User: The target is an antitoxin from Cupriavidus.
Target sequence: MRIIDIKDAKKHLSRLVEEAANGDPFIIAKAGVPLVKVVAFTASAQPAKRRLGFMIPPTATPGPDKSAE
Starting minibinder: SEEREIRRLIRELEREIERLERAAARQRSSRIRRETNNAIREMKRILREQKRAFRSGSESLTRIINIISVLIQLAIIMIMDLQ

Predicted starting complex, target first:
């Protein structure tokens, strides 16, 4: 996984957006210190109605209509 | 629907860009202001391209969502960096 300084992210924004959109996440750092991980929506921001049930043992039965808030 | 999600994400990105513009304008360093404004200009260009792709159906809706969500994340990170 690539680590990119935030200053470089500003310079290469189009390329980073395309790479992340294609499923290649990256970490943004400042002065060599990692700060955040950037992932594509389908990997993180799609509140996986099925993903929550998939990642949790079967004892947490996913409701058919369960949504966050 | 993915289409409603895209419209919501576009509105969110527009709001974050405005916040980033305000944060950039508050910076005392002209270099940091210039670098941030250049990034904002690029974000706006990419957003316009995605709006066109959305209207024309020339791009998958999943890819449009991914691009806009990444832009939102980058805008938020840049705002936090400028605080």
């Amino acid at each position: 996984m690539r680590i990119i300084d935030i200053k470089d992210a500003k310079k290469h924004l189009s390329r980073l957006v395309e790479e992340a959109a294609n499923g290649d996440p990256f970490i943004i750092a400042k002065a060599g210190v990692p700060l955040v991980k950037v992932v594509a929506f389908t990997a993180s921001a799609q509140p996986a109605k099925r993903r929550l049930g998939f990642m949790i043992p079967p004892t947490a039965t996913p409701g058919p209509d369960k949504s966050a808030e | 629907s993915e289409e409603r999600e895209i419209r919501r994400l576009i509105r969110e990105l527009e709001r974050e860009i405005e916040r980033l513009e305000r944060a950039a304008a508050r910076q005392r360093s002209s270099r940091i202001r210039r670098e941030t404004n250049n990034a904002i200009r690029e974000m706006k260009r990419i957003l316009r391209e995605q709006k066109r792709a959305f209207r024309s159906g020339s791009e998958s809706l999943t890819r449009i969502i991914n691009i806009i969500s990444v832009l939102i994340q980058l805008a938020i990170i840049m705002i936090m960096d400028l605080q």

Model: All structures and binding outcomes here come from computation, not from measurement.

User: With the starting binder as the template, is p.Met43Tyr + p.Ile67Val predicted to undermine binding?

Model: Yes, it undermines it. Tyr43, in binder helix 2, rests against target Leu13 as methionine does. In helix 3, the shorter Val67 keeps target Val17 but loses Ala21. Binder Ala39 also leaves target Lys10, while contacts appear with target Thr42 and Ile6. Poorer coverage of the target helix may be the cost, though either substitution could be responsible.

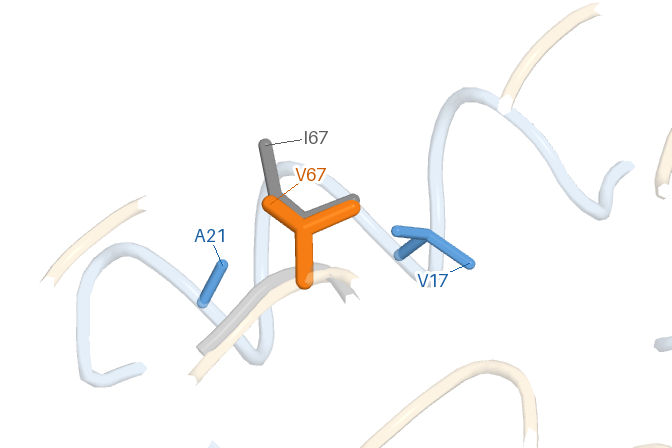
Binder p.Ile67Val by target Val17 and Ala21, with the old side chain gray, the new one orange and target residues blue. Throughout, dashed lines are the polar contacts of just the one model drawn; the text goes by what most predictions agree on, which may be fewer bonds.

User: Give a verdict on p.Glu42Ala + p.Asn66Glu: tighter, looser or the same?

Model: About the same, as modelled. In helix 2, Ala42 gives up glutamate's hydrogen bond to target Ser14 and only grazes Leu13. In helix 3, Glu66 keeps target Ala40 but loses Ala21 and a hydrogen bond to the Phe41 backbone. The binder repositions, and neither original side chain appears essential.

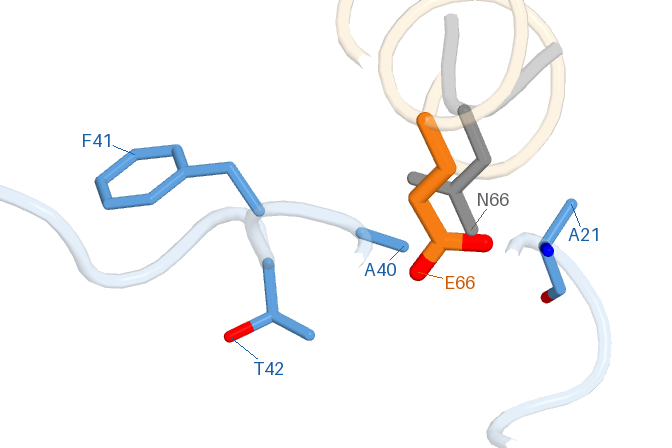
Binder p.Asn66Glu near target Ala21, Ala40 and Phe41.

User: What is the expected outcome of p.Ser69Leu + p.Ile77Leu?

Model: Probably diminished binding. Both lie in helix 3. Ser69 hydrogen-bonds to the backbone of target Phe41, which leucine's side chain cannot do, and Leu69 meets target Phe54 instead. Leu77 adds target Ile6 and Leu35 to Ile28 and Val36. The lost bond may outweigh those additions, or leucine may fit position 77 less well.

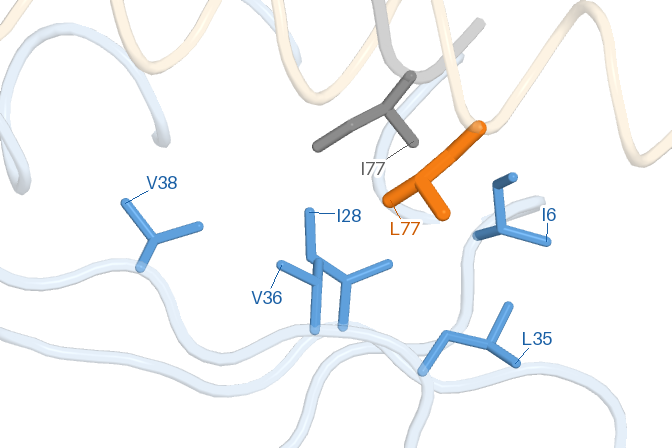
Binder p.Ile77Leu among target Ile6, Ile28, Leu35 and Val36.

User: Does p.Leu74Arg reduce predicted binding?

Model: Yes, drastically, and no reliable binding arrangement emerges. Leu74, in helix 3, nestles against target Leu13 and Phe26. Arginine would probably bury a long, charged side chain in that hydrophobic patch.

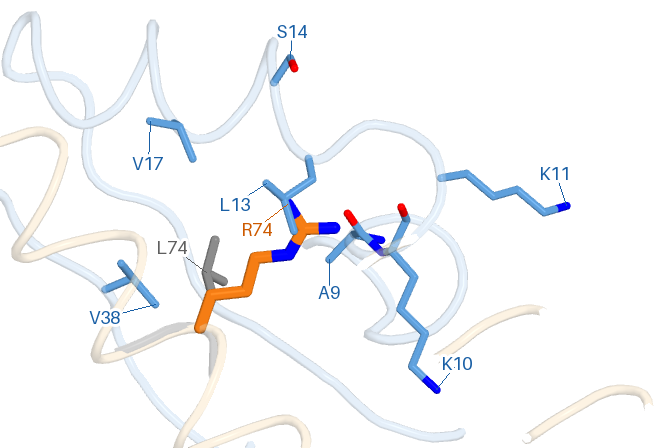
Binder p.Leu74Arg, overlaid on the template's pose, near target Leu13 and Val17.

User: Should the p.Ser69Gln mutant bind less or more avidly than the template?

Model: About equally avidly, by prediction. Like serine, this helix 3 glutamine lies against target Phe41 and hydrogen-bonds to its backbone, so a longer polar residue seems able to do the same job. The template stays unchanged.

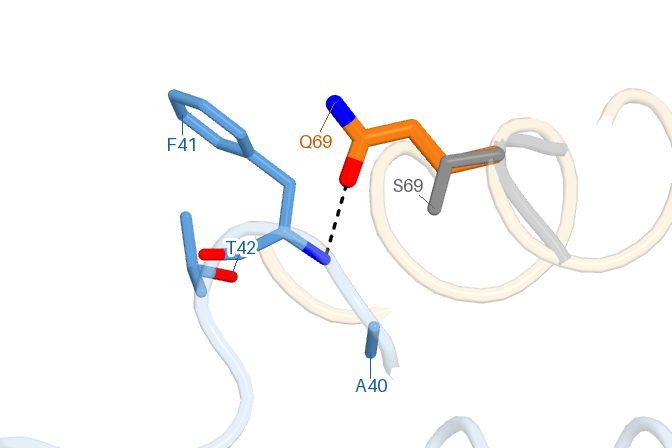
Binder p.Ser69Gln beside target Ala40, Phe41 and Thr42.

User: Is the p.Glu35Leu + p.Ile65Arg mutant a stronger binder?

Model: Yes, it is predicted to be stronger, and it becomes the template. In helix 2, Glu35 only brushes target Lys7 and Lys10, whereas Leu35 settles against both and Lys11, plausibly using their hydrocarbon stems. In helix 3, Arg65 reaches target Phe41, where isoleucine has no lasting contact. The binder also shifts, and either substitution could supply the gain.

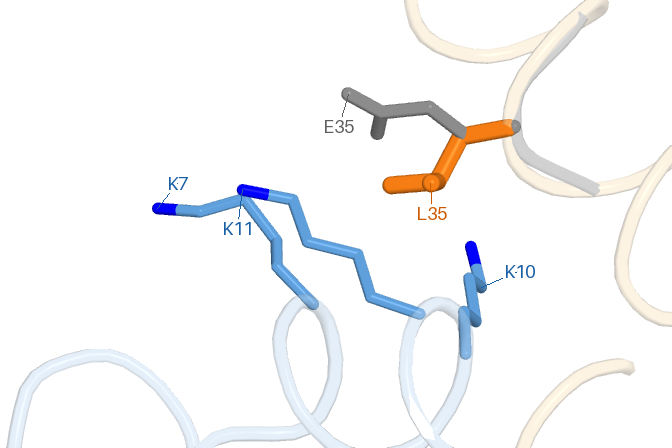
Binder p.Glu35Leu by target Lys7, Lys10 and Lys11, with the old binder overlaid on the new pose.

User: Does p.Arg65Glu + p.Leu71Asn undermine what this template does well?

Model: Yes, severely: the prediction yields no dependable complex. These helix 3 substitutions remove Arg65, which leans on target Phe41, and Leu71, which covers target Val17. Polar asparagine is probably a poor partner for that valine, although the charge reversal may contribute too.

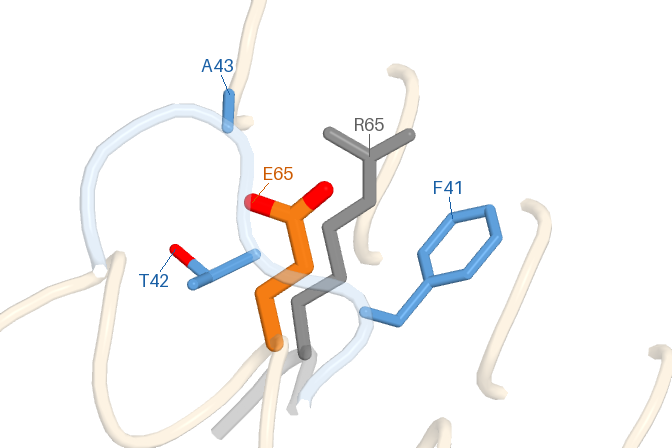
Binder p.Arg65Glu near target Phe41, Thr42 and Ala43.

User: Tighter, looser or the same for p.Leu35Tyr + p.Ala39Ser?

Model: Much looser, as computed. In helix 2, Tyr35 loses leucine's hold on target Lys7, Lys10 and Lys11, and Ser39 only skims Lys10, which alanine sits against. The binder moves, gaining a hydrogen bond to target Ser14 but losing the one from its own Thr36 to target Lys10, along with other packing. Compact nonpolar side chains seem to suit this stretch better.

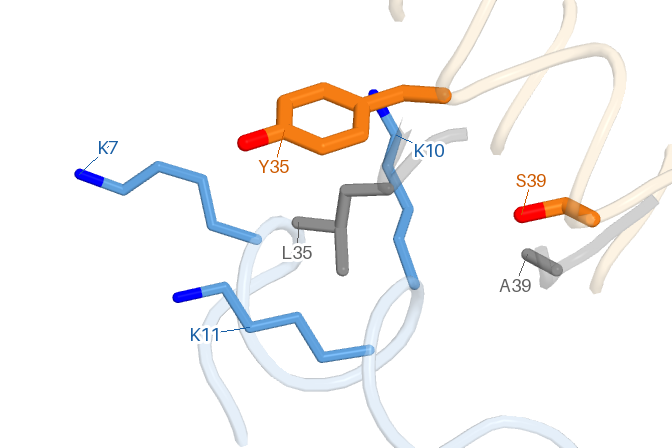
Binder p.Leu35Tyr + p.Ala39Ser by target Lys7, Lys10 and Lys11.

User: What should we expect from p.Val70Ala + p.Ile77Phe?

Model: Probably greatly diminished binding, with no trustworthy placement of the binder. In the template's helix 3, Val70 fits among target Val17, Ala20 and Val38, and Ile77 meets target Ile28 and Val36. Alanine could leave a cavity, phenylalanine could crowd the target's strands, or both.

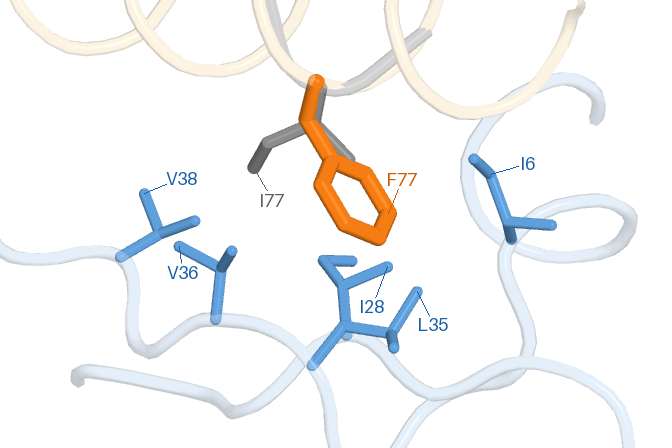
Binder p.Ile77Phe, overlaid on the template's pose, among target Ile6, Ile28 and Val36.

User: Does p.Ile67Lys + p.Met78Phe reduce binding?

Model: No, predicted binding increases greatly, and this mutant becomes the template. In helix 3, Lys67 retains the contact with target Val17 and adds a salt bridge to Glu18. Met78 meets only target Lys10, but Phe78 also spreads across Ile6, Ala9 and Leu13. Charge pairing and fuller hydrophobic packing may both help, despite binder Asn66 losing its hydrogen bond to the target Phe41 backbone.

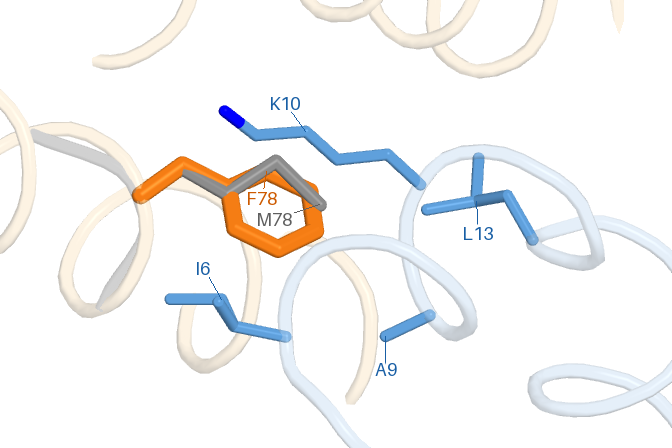
Binder p.Met78Phe among target Ile6, Ala9, Lys10 and Leu13, with the old binder overlaid on the new pose.

User: Would p.Ile46Ala + p.Leu74Ile bind less or more avidly than the template?

Model: Less avidly, the prediction says. In helix 2, Ala46 no longer reaches target Ser14, and as the binder shifts, its Glu42 replaces its Arg45 as that serine's hydrogen-bond partner. In helix 3, Ile74 still meets target Leu13 and Phe26. Lost packing at 46 or the different branching at 74 could explain the decline.

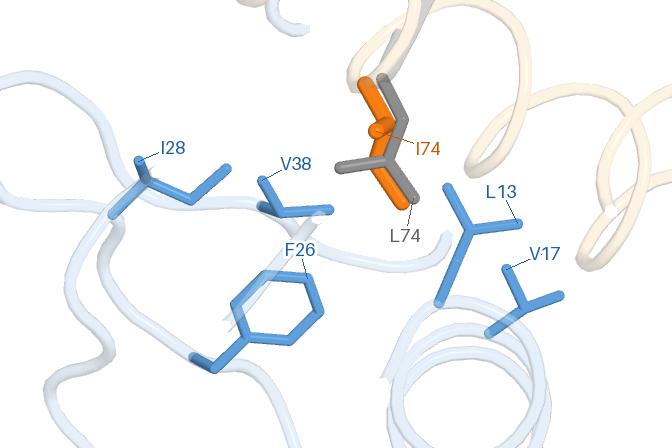
Binder p.Leu74Ile by target Leu13, Val17 and Phe26.

User: Is p.Glu12Asp + p.Arg65Gln a stronger binder?

Model: No, it is expected to bind about as well. Position 12, in helix 1, makes no lasting target contact with either acid. In helix 3, Gln65 rests on target Phe41, which Arg65 only grazes in this template, so a positive charge seems unnecessary there. Neither substitution is kept.

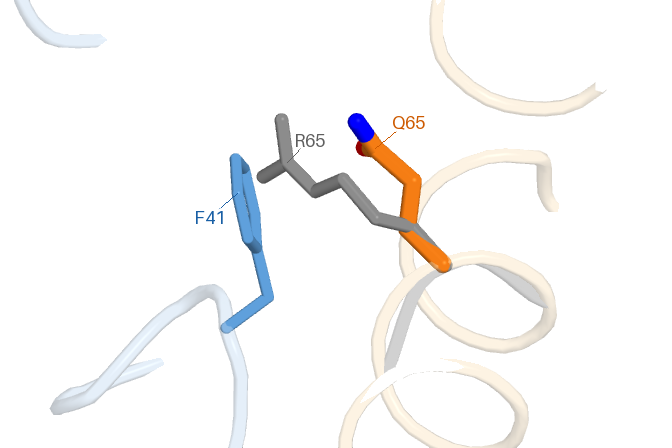
Binder p.Arg65Gln beside target Phe41, with the old binder overlaid on the new pose.

User: Does p.Glu2Met + p.Ile77Val undermine the template's binding?

Model: No, it is predicted to build on it, and both substitutions carry forward. Position 2, in helix 1, has no stable target contact before or after. In helix 3, Val77 keeps target Val36 but loses Ile28 in this model. The contacts do not explain the gain.

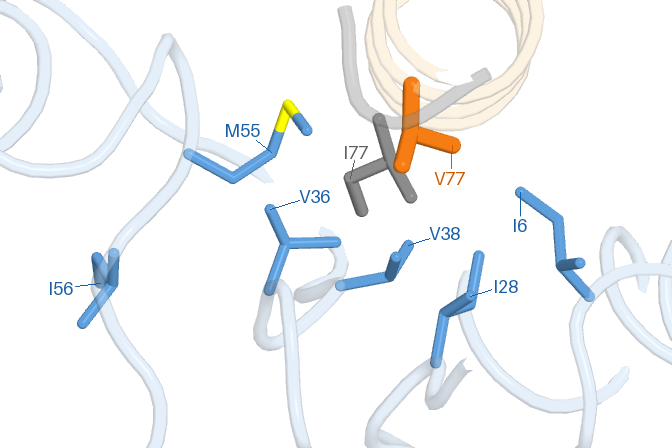
Binder p.Ile77Val near target Ile28, Val36 and Val38.

User: What is the verdict on p.Arg63Gln + p.Leu74Lys?

Model: Far looser by prediction, with no convincing docked structure. In helix 3, the mutant gives up Arg63, with its salt bridge to target Glu18 and hydrogen bond to Asn22, and puts a charge where Leu74 meets target Leu13 and Phe26. Given the result with arginine at 74, the lysine may be enough to account for this.

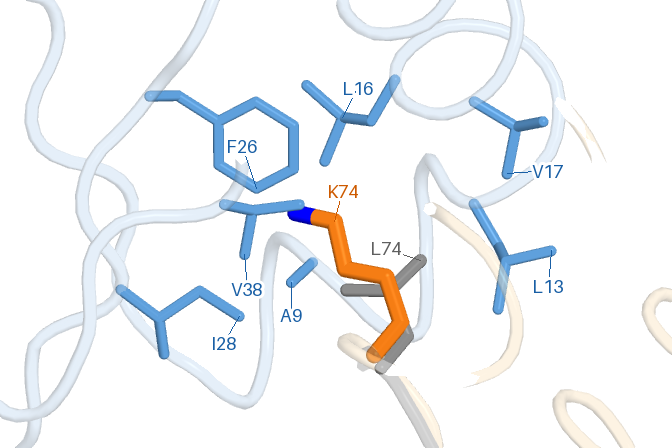
Binder p.Leu74Lys, overlaid on the template's pose, near target Leu13, Val17 and Phe26.

User: What is the expected outcome of p.Glu5Met?

Model: Probably improved binding, making this the new template. Glu5, in helix 1, hardly reaches target Phe41, whereas Met5 lies against it. A flexible nonpolar side chain likely suits the aromatic ring better than a carboxylate does, and here the gain traces to a single substitution.

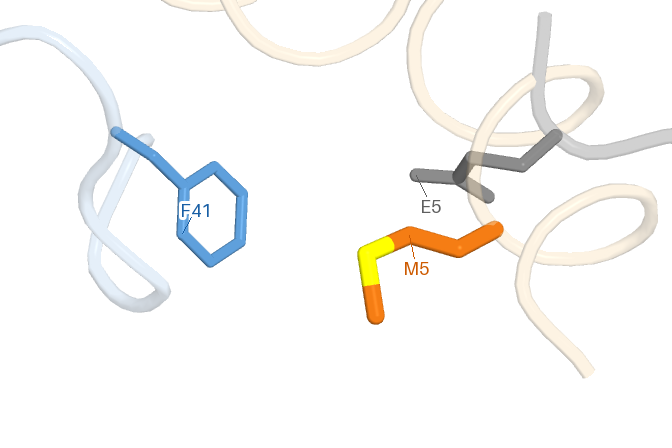
Binder p.Glu5Met beside target Phe41.

User: Does p.Ser69Phe + p.Leu74Tyr reduce binding?

Model: Yes, sharply in the prediction, which cannot place the binder with any certainty. In this template's helix 3, Ser69 touches target Phe41 and hydrogen-bonds to the Thr42 backbone, a bond phenylalanine's ring cannot make. Tyrosine may also be too bulky and polar for Leu74's place against target Leu13 and Phe26.

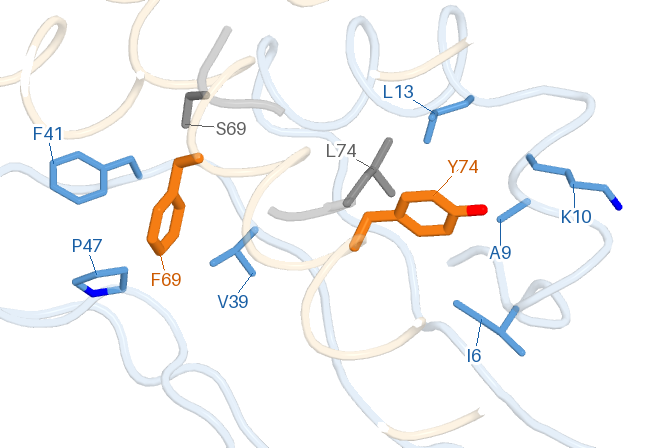
Binder p.Ser69Phe + p.Leu74Tyr near target Leu13, Val39 and Phe41.

User: Should p.Met80Asn bind less or more avidly?

Model: About equally avidly, as modelled. Position 80 is near the end of helix 3, and neither residue engages the target consistently, which probably explains the tolerance. The template keeps methionine.

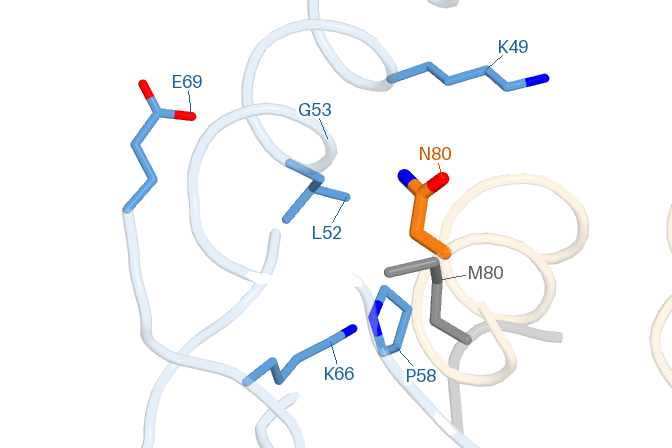
Binder p.Met80Asn with target Lys49, Leu52 and Pro58.

User: Is p.Glu12Gln + p.Leu82Thr a stronger binder?

Model: No, predicted binding is similar, and the template stands. Position 12 in helix 1 only brushes target Ala45, and position 82 in helix 3 only brushes target Lys10, before and after. Binder Asp81 gains a salt bridge to Lys10, while binder Val77 loses a contact with target Ile28 that the current template makes.

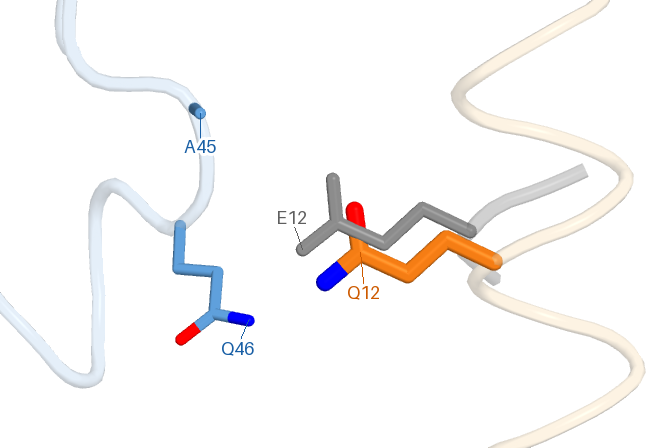
Binder p.Glu12Gln near target Ala45 and Gln46.

User: Does p.Leu9Phe + p.Arg31Asp undermine binding?

Model: No, it keeps pace in the prediction and is not adopted. In helix 1, Phe9 rests against target Phe41, which leucine only skims. Position 31, in helix 2, has no persistent target contact with either charge. The added aromatic contact brings no evident benefit.

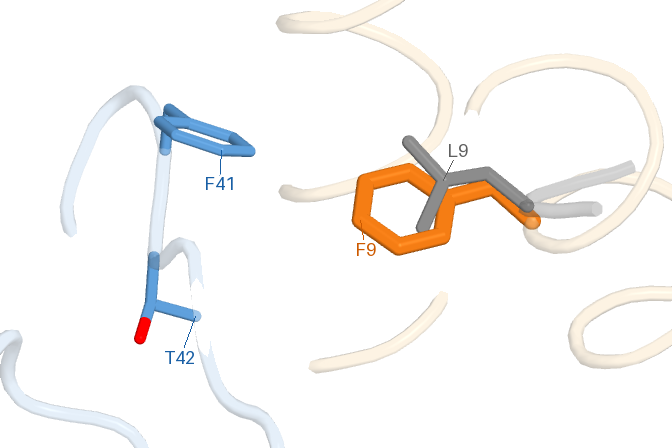
Binder p.Leu9Phe by target Phe41 and Thr42.

User: Which design comes out best overall?

Model: The template carrying p.Glu2Met + p.Glu5Met + p.Glu35Leu + p.Ile65Arg + p.Ile67Lys + p.Ile77Val + p.Met78Phe. It is predicted to bind far better than the starting binder, with a confidently modelled interface.
Final sequence: SMERMIRRLIRELEREIERLERAAARQRSSRIRRLTNNAIREMKRILREQKRAFRSGSESLTRIRNKISVLIQLAIVFIMDLQ

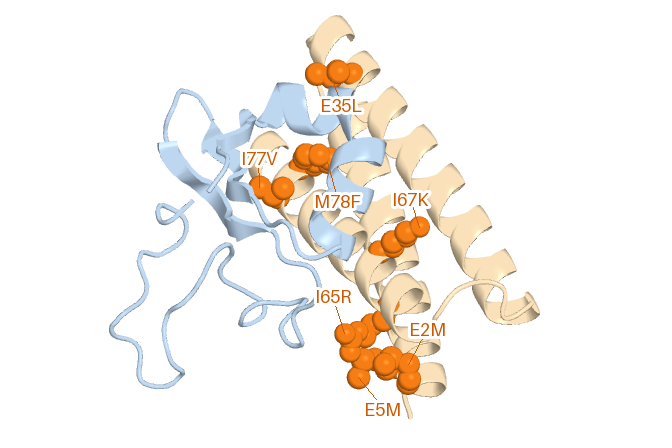
The whole final complex, with the target pale blue, the binder pale orange and the side chains that differ from the start as orange spheres.

User: What does this target want from a binder?

Model: The predictions favor a hydrophobic core on helix 3: Val70 and Leu71 over target Val17, Leu74 against target Leu13 and Phe26, a compact Val77 on target Ile28, Leu35 and Val36, and an aromatic Phe78 against target Ile6, Ala9, Lys10 and Leu13.

Around that core, they favor positive residues at binder 63 and 67 facing target Glu18, with binder Asp81 pairing with target Lys30. Serine or glutamine at binder 69 can hydrogen-bond to the target backbone. On helix 2, nonpolar Leu35 and Ala39 cover the target's lysine stems, and Ile46 meets target Ser14. On helix 1, methionine at 5 suits target Phe41.

The clearest thing to avoid is a charge at binder 74, and every mutant that replaces that leucine is predicted to bind worse. Nonpolar replacements at 69, larger residues at 77, shrinking 46 or 70, and polar residues at 35, 39 or 71 also look unfavorable, though that evidence comes from paired substitutions.